The target is a UPF0223 family protein from Lactobacillaceae, possibly a single domain of it. The site in question combines a helical surface with a loop near the N-terminus, and the binder is a nanobody.

Target sequence: MKKENNNYEYPIDYDWSTEEITNIIKFYNVIEEAYEGGVDKNKLLSAYNDFRKIVPMKMDQNNLSKRFETESGYSIYKVIKAAQGATIEYIKF

Starting nanobody: QVQLVESGGRLVQTGGSLRLSCAASGDTDSINFVGWFRQAPGKEREFVAAILWSSGSKYYADSVAGRFTISRDNAKNTVALQMNSLKPEDTAIYYCAALLRDSTSGKPDYWGQGTQVTVSS

Predicted structure:
């Protein structure tokens, strides 16, 4: 799947601090990289761990993931599941 | 080293439009994203919008989504913020900020000096 014209509008909360927003954007970026050219597994999982610290509740993670997929067509769930089960160091969709 | 210079802030009426510009210079190849933040009197600085340097993907705070558009002119290394349907609540100093790809702090590495936007009723 391809992004339309590369102009997605991704969800950003809310009352997050500047540091939290920066890390969320970095996480969304690595998900995009997985679909658009591939990304290092360890980079992806590190960004995911940072994301989970900012959004610790699974319900909130799921809500953001749904909004992200609505905008981009990219599934955070599938990318993370692939990274967690991968035997190689590179994740590409 | 990256330098950021904002311009375009001024007084406008409620419902009006305004375009801010942020010129980036120096080691711009090291930039991961450029964002706009704002600080109203007596309030903490808050996120407005960001654009990823390589992909052009855009991020907006919910309070400005649908009214503001961030864009990048690759030829000039400038980032613009088009602000439509302005409200008095948008009154603030608007700052351009850059995060580098190798940043370890989780905070933007460089900030501009800010440009004042005032929206009158």
């Amino acid at each position: 799947m391809k992004k339309e014209n590369n102009n997605y509008e991704y969800p950003i909360d809310y009352d997050w601090s500047t540091e939290e927003i920066t890390n969320i954007i970095k996480f969304y970026n690595v998900i995009e990289e997985a679909y658009e050219g591939g990304v290092d597994k360890n980079k992806l999982l590190s960004a995911y761990n940072d994301f989970r610290k900012i959004v610790p509740m699974k319900m909130d993670q799921n809500n953001l993931s749904k909004r992200f997929e609505t905008e981009s067509g990219y599934s955070i769930y599938k990318v993370i599941k692939a990274a967690q089960g991968a035997t190689i160091e590179y994740i590409k969709f | 080293q990256v330098q950021l210079v904002e311009s375009g802030g001024r007084l406008v009426q409620t419902g009006g439009s305004l375009r801010l510009s942020c010129a980036a210079s120096g080691d711009t190849d090291s930039i991961n994203f450029v964002g706009w933040f704002r600080q109203a009197p007596g309030k903490e600085r808050e996120f407005v919008a960001a654009i990823l340097w390589s992909s052009g993907s855009k991020y907006y705070a919910d309070s400005v989504a649908g009214r503001f558009t961030i864009s990048r002119d690759n030829a000039k290394n400038t980032v613009a913020l088009q602000m439509n349907s302005l409200k008095p609540e948008d009154t603030a100093i608007y700052y351009c900020a850059a995060l580098l790809r190798d940043s370890t702090s989780g905070k933007p590495d460089y900030w501009g000096q800010g440009t004042q936007v005032t929206v009158s009723s």

All structures here are computed, and every effect on binding is judged from those models rather than measured. Residues are numbered sequentially along each chain, not by an antibody scheme. Each trial makes substitutions in the incumbent, the best nanobody so far, and is compared with it.

Q: Trial 1 is Y59T+K107H, in CDR2 and CDR3. The starting nanobody has no reliable placement on the target, so neither old residue has assignable contacts. What happens to predicted affinity?

A: It falls. The variant cannot be placed reliably either, so contacts offer no explanation.

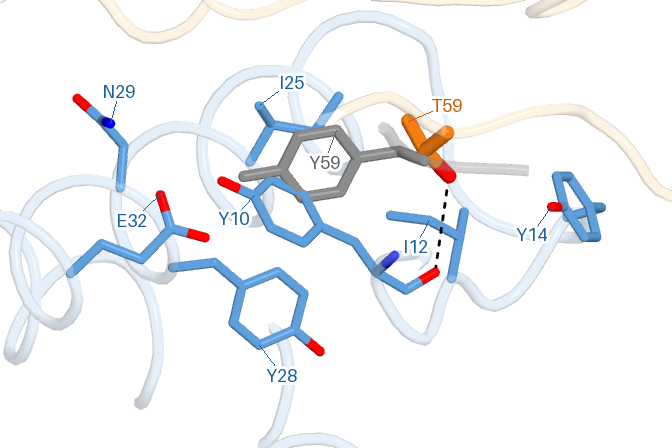
Y59T near target Tyr10, Ile12 and Ile25, with the old side chain gray, the new one orange and target residues blue. Each close-up shows one of several predicted models, with close polar atoms joined by dashes; the text follows the consensus of the predictions, so the two can differ.

Q: Trial 2 is F33I+Y59F+P108R, one substitution in each CDR, again with no old contacts to go on. Briefly, the effect on modelled binding?

A: It is impaired. The placement remains uncertain, and the starting design stays.

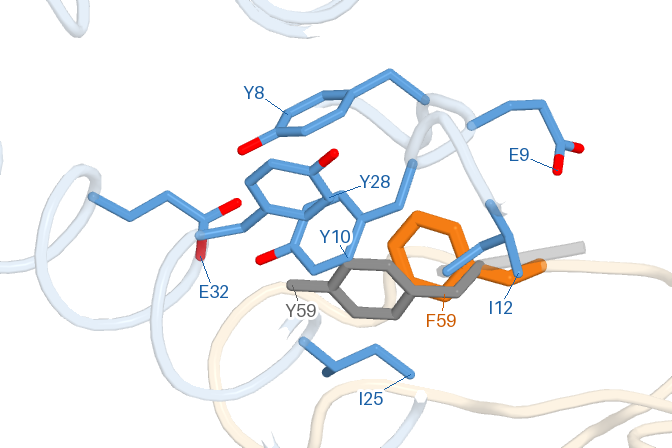
Y59F near target Tyr10, Ile12 and Tyr28.

Q: Trial 3 is Y59M+P108M, replacing a CDR2 tyrosine and a CDR3 proline whose partners are unknown. Is predicted affinity enhanced over the incumbent?

A: Yes, greatly, and this becomes the incumbent. A definite pose emerges, with Met59 against target Tyr10, Ile12 and Ile25, and Met108 against target Thr22. Flexible, nonpolar methionine plausibly molds itself to these surfaces, though the two substitutions share the credit.

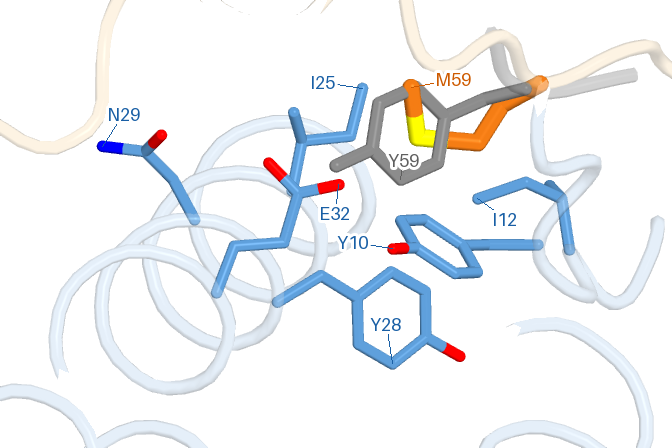
Y59M among target Tyr10, Ile12 and Ile25.

Q: Trial 4 is S55N+K58L, both in CDR2. Ser55 hydrogen-bonds to target Glu32, and Lys58 pairs its backbone with that of target Tyr8 and Tyr10. Is this a predicted gain, a loss or neutral?

A: A large loss. The model no longer settles on a pose. Asparagine may be unable to reproduce the bond made by serine's short hydroxyl, but leucine's part is not separated.

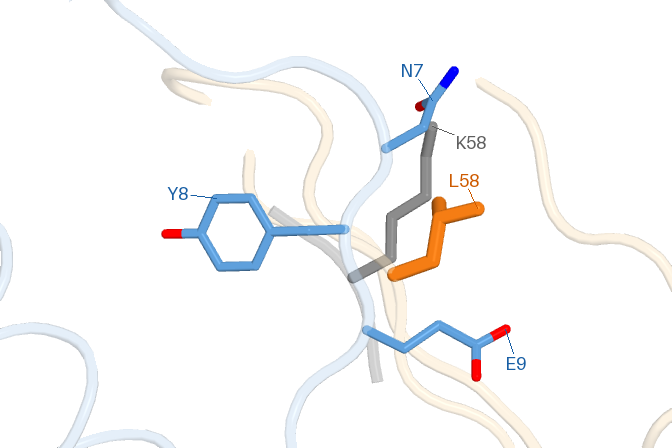
K58L beside target Asn7, Tyr8 and Glu9.

Q: Trial 5 is F33E+S57V+K107R. Phe33 in CDR1 rests on target Thr22 and Ile25, Ser57 touches target Tyr8 and Tyr10 and hydrogen-bonds to Glu32, and Lys107 lies against target Glu19. What do the substitutions do to expected affinity?

A: They lower it sharply, and the pose becomes unreliable. A charge facing the target's isoleucine and the removal of a bonding hydroxyl are both plausible costs.

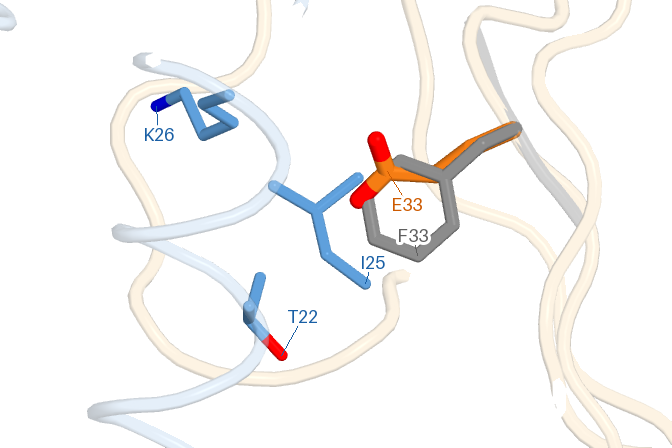
F33E overlaid on the incumbent's pose, near target Thr22, Ile25 and Lys26.

Q: Trial 6 is N32V+L99Y. Asn32 in CDR1 only grazes target Lys26 and Asn29, while Leu99 in CDR3 contacts target Thr22 and Lys26. In short, how does computed binding respond?

A: It improves, and both substitutions are carried forward. Val32 sits against target Asn29, and Tyr99 keeps leucine's partners. Met59 now reaches target Tyr28, and a backbone hydrogen bond from Gly106 to target Asn23 appears as one from Ser103 to target Lys26 disappears. A snugger fit along the helix is the likely benefit.

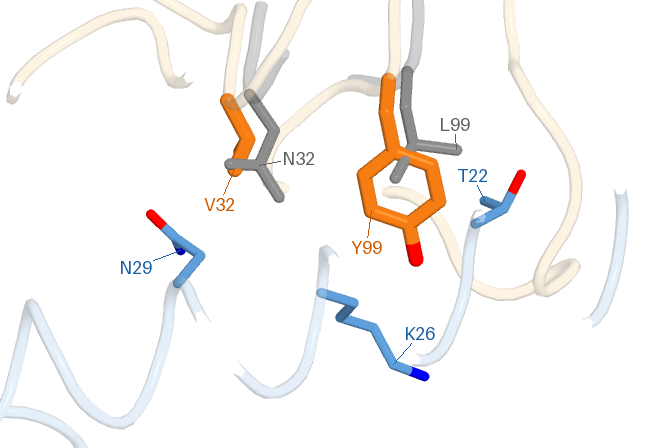
L99Y and N32V facing target Thr22, Lys26 and Asn29.

Q: Trial 7 is V32L+L52G. Both old residues touch target Asn29, and Leu52 in CDR2 also meets target Glu32. Does the variant show higher predicted affinity?

A: No, it is diminished. Leu32 extends to target Glu33, but Gly52 hardly reaches Asn29. Phe33 trades target Thr22 for Lys26 and Asn29, and Ala50 meets target Ile25. Deleting the side chain at 52 probably leaves a gap that these adjustments do not repay.

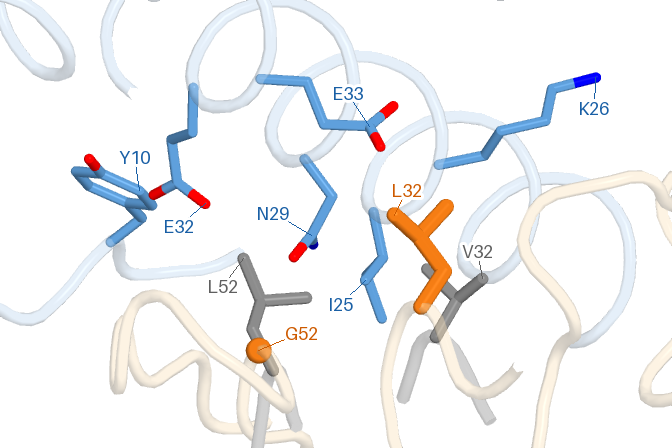
V32L and L52G near target Asn29, Glu32 and Glu33.

Q: Trial 8 is S55V+S57N. Both serines hydrogen-bond to target Glu32, and Ser57 also leans on target Tyr8 and Tyr10. Gain, loss or neutral for modelled binding?

A: Loss, by a wide margin, with no dependable pose. Valine cannot donate a side-chain hydrogen bond and asparagine is bulkier than serine, so the hold on the glutamate is probably disrupted.

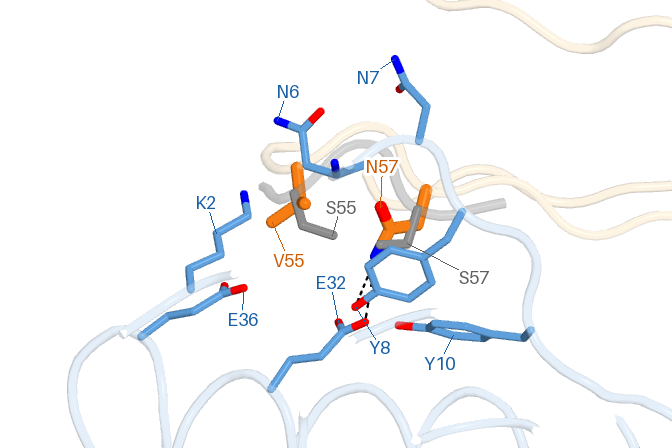
S57N and S55V near target Tyr8, Tyr10 and Glu32.

Q: Trial 9 is S55K+K58T. Ser55 bonds to target Glu32, while Lys58 has its backbone pairing and now also a hydrogen bond to target Asn7. What becomes of predicted affinity?

A: It drops steeply. Lys55 forms a salt bridge with target Glu36, makes a backbone bond to Asn6 and lies along Tyr8 and Glu32. Thr58 keeps only the backbone pairing. Despite some new contacts elsewhere, Val32 leaves target Asn29, framework Phe47 leaves target Ile25, and Ser57 leaves target Tyr8. The long lysine may gain its salt bridge at the expense of the wider fit.

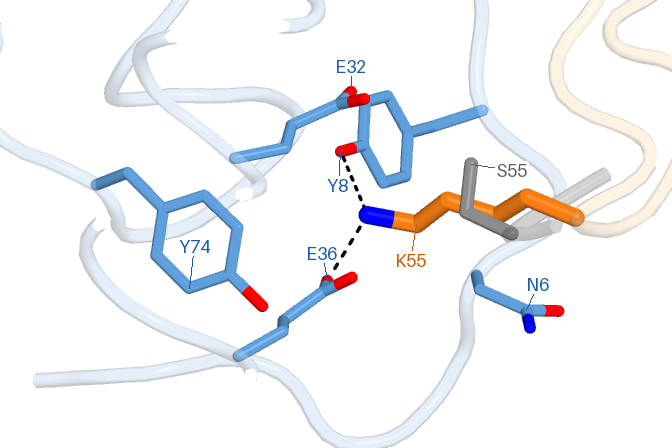
S55K among target Asn6, Tyr8, Glu32 and Glu36.

Q: Trial 10 is L52R+R101V+G106P. Leu52 touches target Asn29 and Glu32. In CDR3, Arg101 has no lasting partner, and Gly106 bonds through its backbone to target Asn23. Briefly, the effect on expected binding?

A: It is badly impaired. Arg52 forms salt bridges with target Glu32 and Glu36, Val101 stays unengaged, and Pro106 loses the bond to Asn23. Among other shifts, Ser55 releases target Glu32 and Phe47 leaves target Ile25. Arginine may displace the serine, while proline restricts the backbone and has no amide hydrogen to donate.

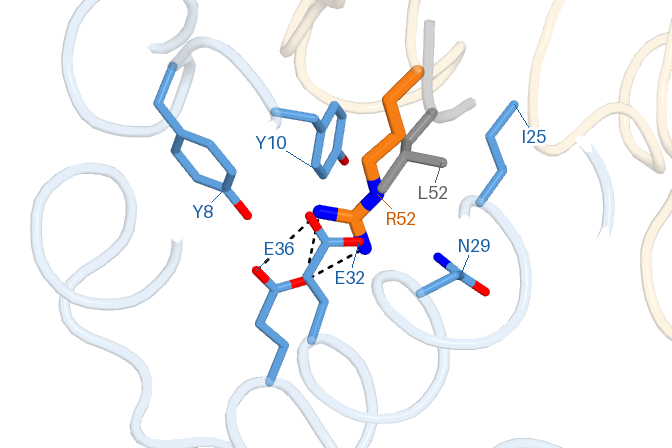
L52R near target Asn29, Glu32 and Glu36.

Q: Trial 11 is S54W+K58I+K107T. Ser54 in CDR2 has no stable contact, Lys58 bonds to target Asn7 and pairs with Tyr8 and Tyr10, and Lys107 touches target Glu19. Is computed affinity enhanced?

A: Yes, and all three substitutions enter the incumbent. Ile58 gives up the Asn7 bond but retains the backbone pairing and rests on target Glu9. Trp54 finds no lasting partner, and Thr107 only skims the target. Framework Trp111 gains target Thr18, while Met59 loses target Tyr28. Isoleucine suits an extended backbone and may steady the pairing, although its effect is not isolated.

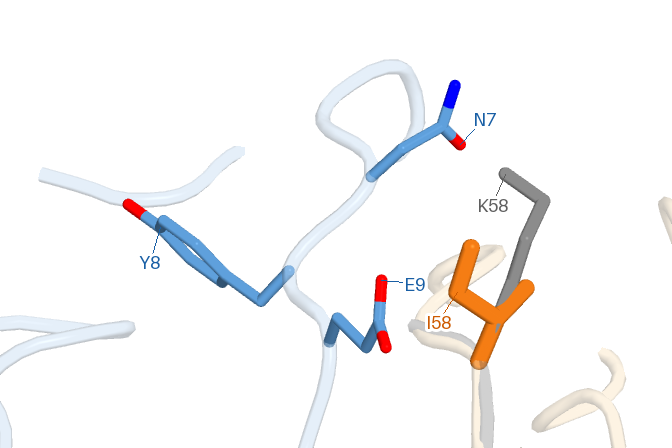
K58I beside target Asn7, Tyr8 and Glu9.

Q: Trial 12 is V32H+S55N+Y99V. Val32 contacts target Asn29, Ser55 bonds to target Glu32, and Tyr99 covers target Thr22 and Lys26. How would you label the predicted change: gain, loss or neutral?

A: A heavy loss, leaving no trustworthy pose. Three contact points change together, so the cause is ambiguous, but S55N also featured in trial 4.

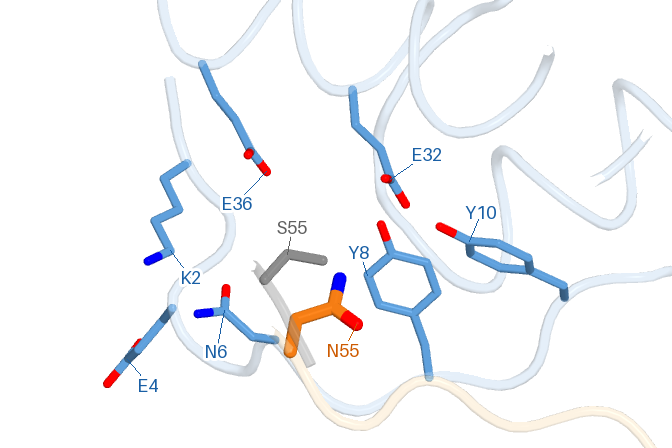
S55N near target Tyr8, Glu32 and Glu36.

Q: Trial 13 is I58K+M59Y, restoring two starting residues. Ile58 pairs with target Tyr8 and Tyr10 and touches Glu9, while Met59 contacts target Tyr10, Ile12 and Ile25. What does this do to modelled affinity?

A: It lowers it greatly. Tyr59 keeps methionine's partners and adds target Tyr28, but the pose shifts. Lys58 regains target Asn7 yet loses the pairing with Tyr10, and Val32 leaves target Asn29. Since Lys58 was tolerated in earlier incumbents, the rigid ring at 59 is the likelier culprit.

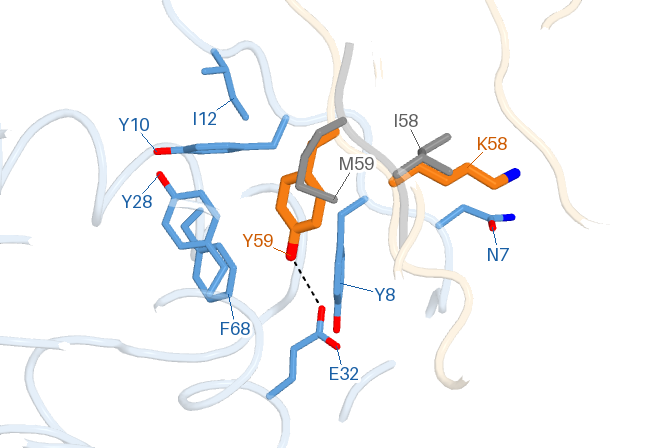
M59Y and I58K near target Tyr8, Tyr10, Ile12 and Tyr28.

Q: Trial 14 is F33H+L52I. Phe33 lies on target Thr22 and Ile25, and Leu52 on target Asn29. In brief, how does predicted binding fare?

A: It is severely impaired, and the placement turns uncertain. Polar histidine may suit the target's isoleucine poorly, and branching closer to the backbone at 52 could also spoil the fit.

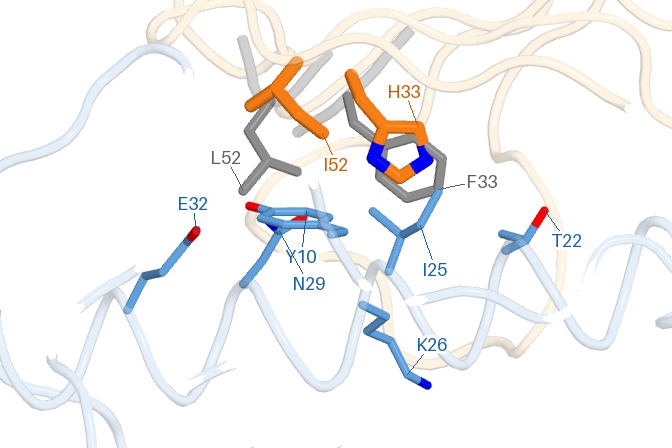
F33H and L52I near target Thr22, Ile25 and Asn29.

Q: Trial 15 is S55T+I58T. Ser55 bonds to target Glu32, and Ile58 adds contact with target Glu9 to its backbone pairing. Is expected affinity enhanced over the incumbent?

A: No, it is much diminished. Thr58 keeps the pairing without Glu9, and Thr55 merely brushes target Asn6 and Asn7. Neither Thr55 nor Ser57 bonds to target Glu32. Leu52 and Met59 gain contacts, but Val32 and Phe47 lose some. A hydroxyl alone seems insufficient at 55, perhaps because threonine's methyl crowds the turn.

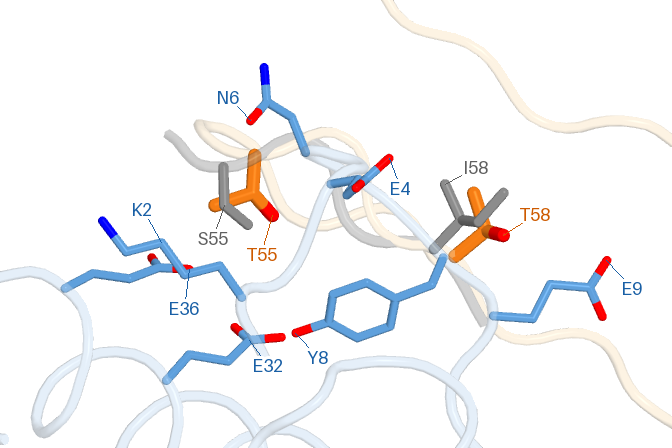
I58T and S55T near target Asn6, Glu9 and Glu32.

Q: Trial 16 is S55N+T107S. Ser55 bonds to target Glu32, while Thr107 only skims target Thr18, Glu19 and Thr22. Gain, loss or neutral in computed binding?

A: A large loss, with no settled pose. Because Thr107 makes so little contact, replacing Ser55 is the more probable cause.

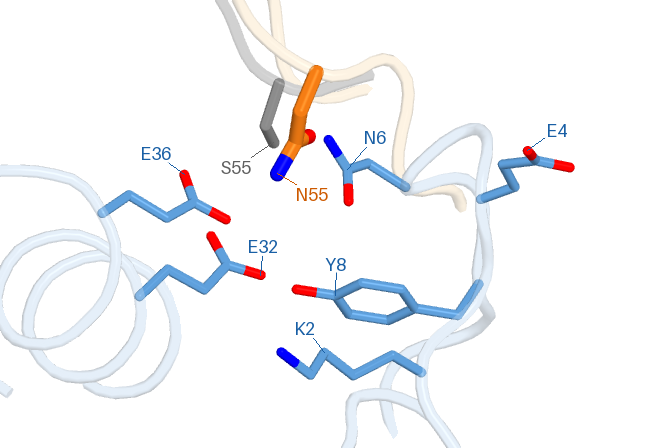
S55N near target Asn6, Tyr8 and Glu32.

Q: Trial 17 is F33Y+M59H. Phe33 contacts target Thr22 and Ile25, and Met59 contacts target Tyr10, Ile12 and Ile25. What happens to predicted affinity?

A: It falls sharply, and the model cannot place the nanobody reliably. Both substitutions bring polar groups toward a largely nonpolar patch, where burying them is probably costly.

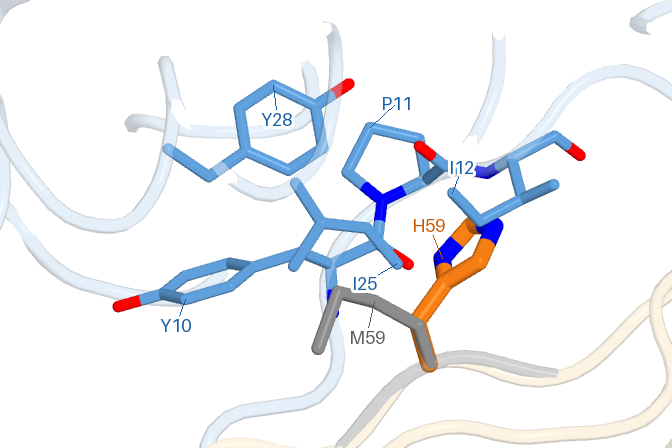
M59H overlaid on the incumbent's pose, near target Tyr10, Ile12 and Ile25.

The best design overall is the trial 11 variant, which carries N32V+S54W+K58I+Y59M+L99Y+K107T+P108M. It has a confidently modelled interface and is predicted to bind far better than the start.

Final nanobody: QVQLVESGGRLVQTGGSLRLSCAASGDTDSIVFVGWFRQAPGKEREFVAAILWWSGSIMYADSVAGRFTISRDNAKNTVALQMNSLKPEDTAIYYCAAYLRDSTSGTMDYWGQGTQVTVSS

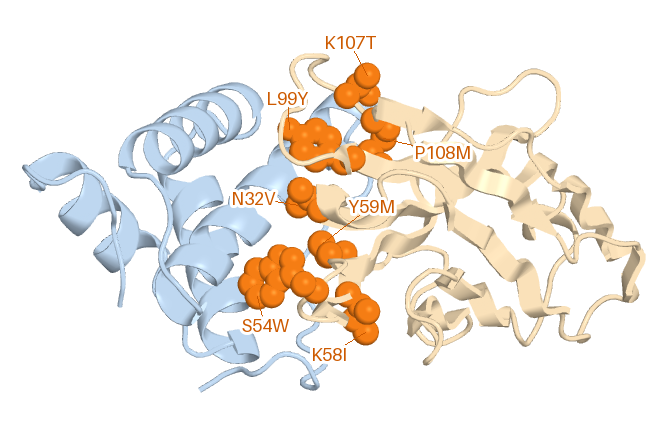
The whole final complex, with the target pale blue, the binder pale orange and side chains that differ from the start as orange spheres.

The predictions favor nonpolar cover for target Tyr10, Ile12, Ile21 and Ile25, supplied by the binder's flexible Met59 and aromatic Phe33 and Phe47. They favor small serines at binder positions 55 and 57, hydrogen-bonded to target Glu32, and an isoleucine at 58 that pairs its backbone with target Tyr8 and Tyr10. Along the helical surface, binder Val32 and Leu52 meet target Asn29, Tyr99 and Met108 meet target Thr22, and the Gly106 backbone bonds to target Asn23.

Since substitutions always come in groups, the cautions are inferences. The models argue against replacing the binder's Ser55, putting a ring at 59, adding polarity at 33, or giving up Leu52. They also disfavor reaching for the target's glutamates with long cationic side chains, whose salt bridges come with lost contacts elsewhere.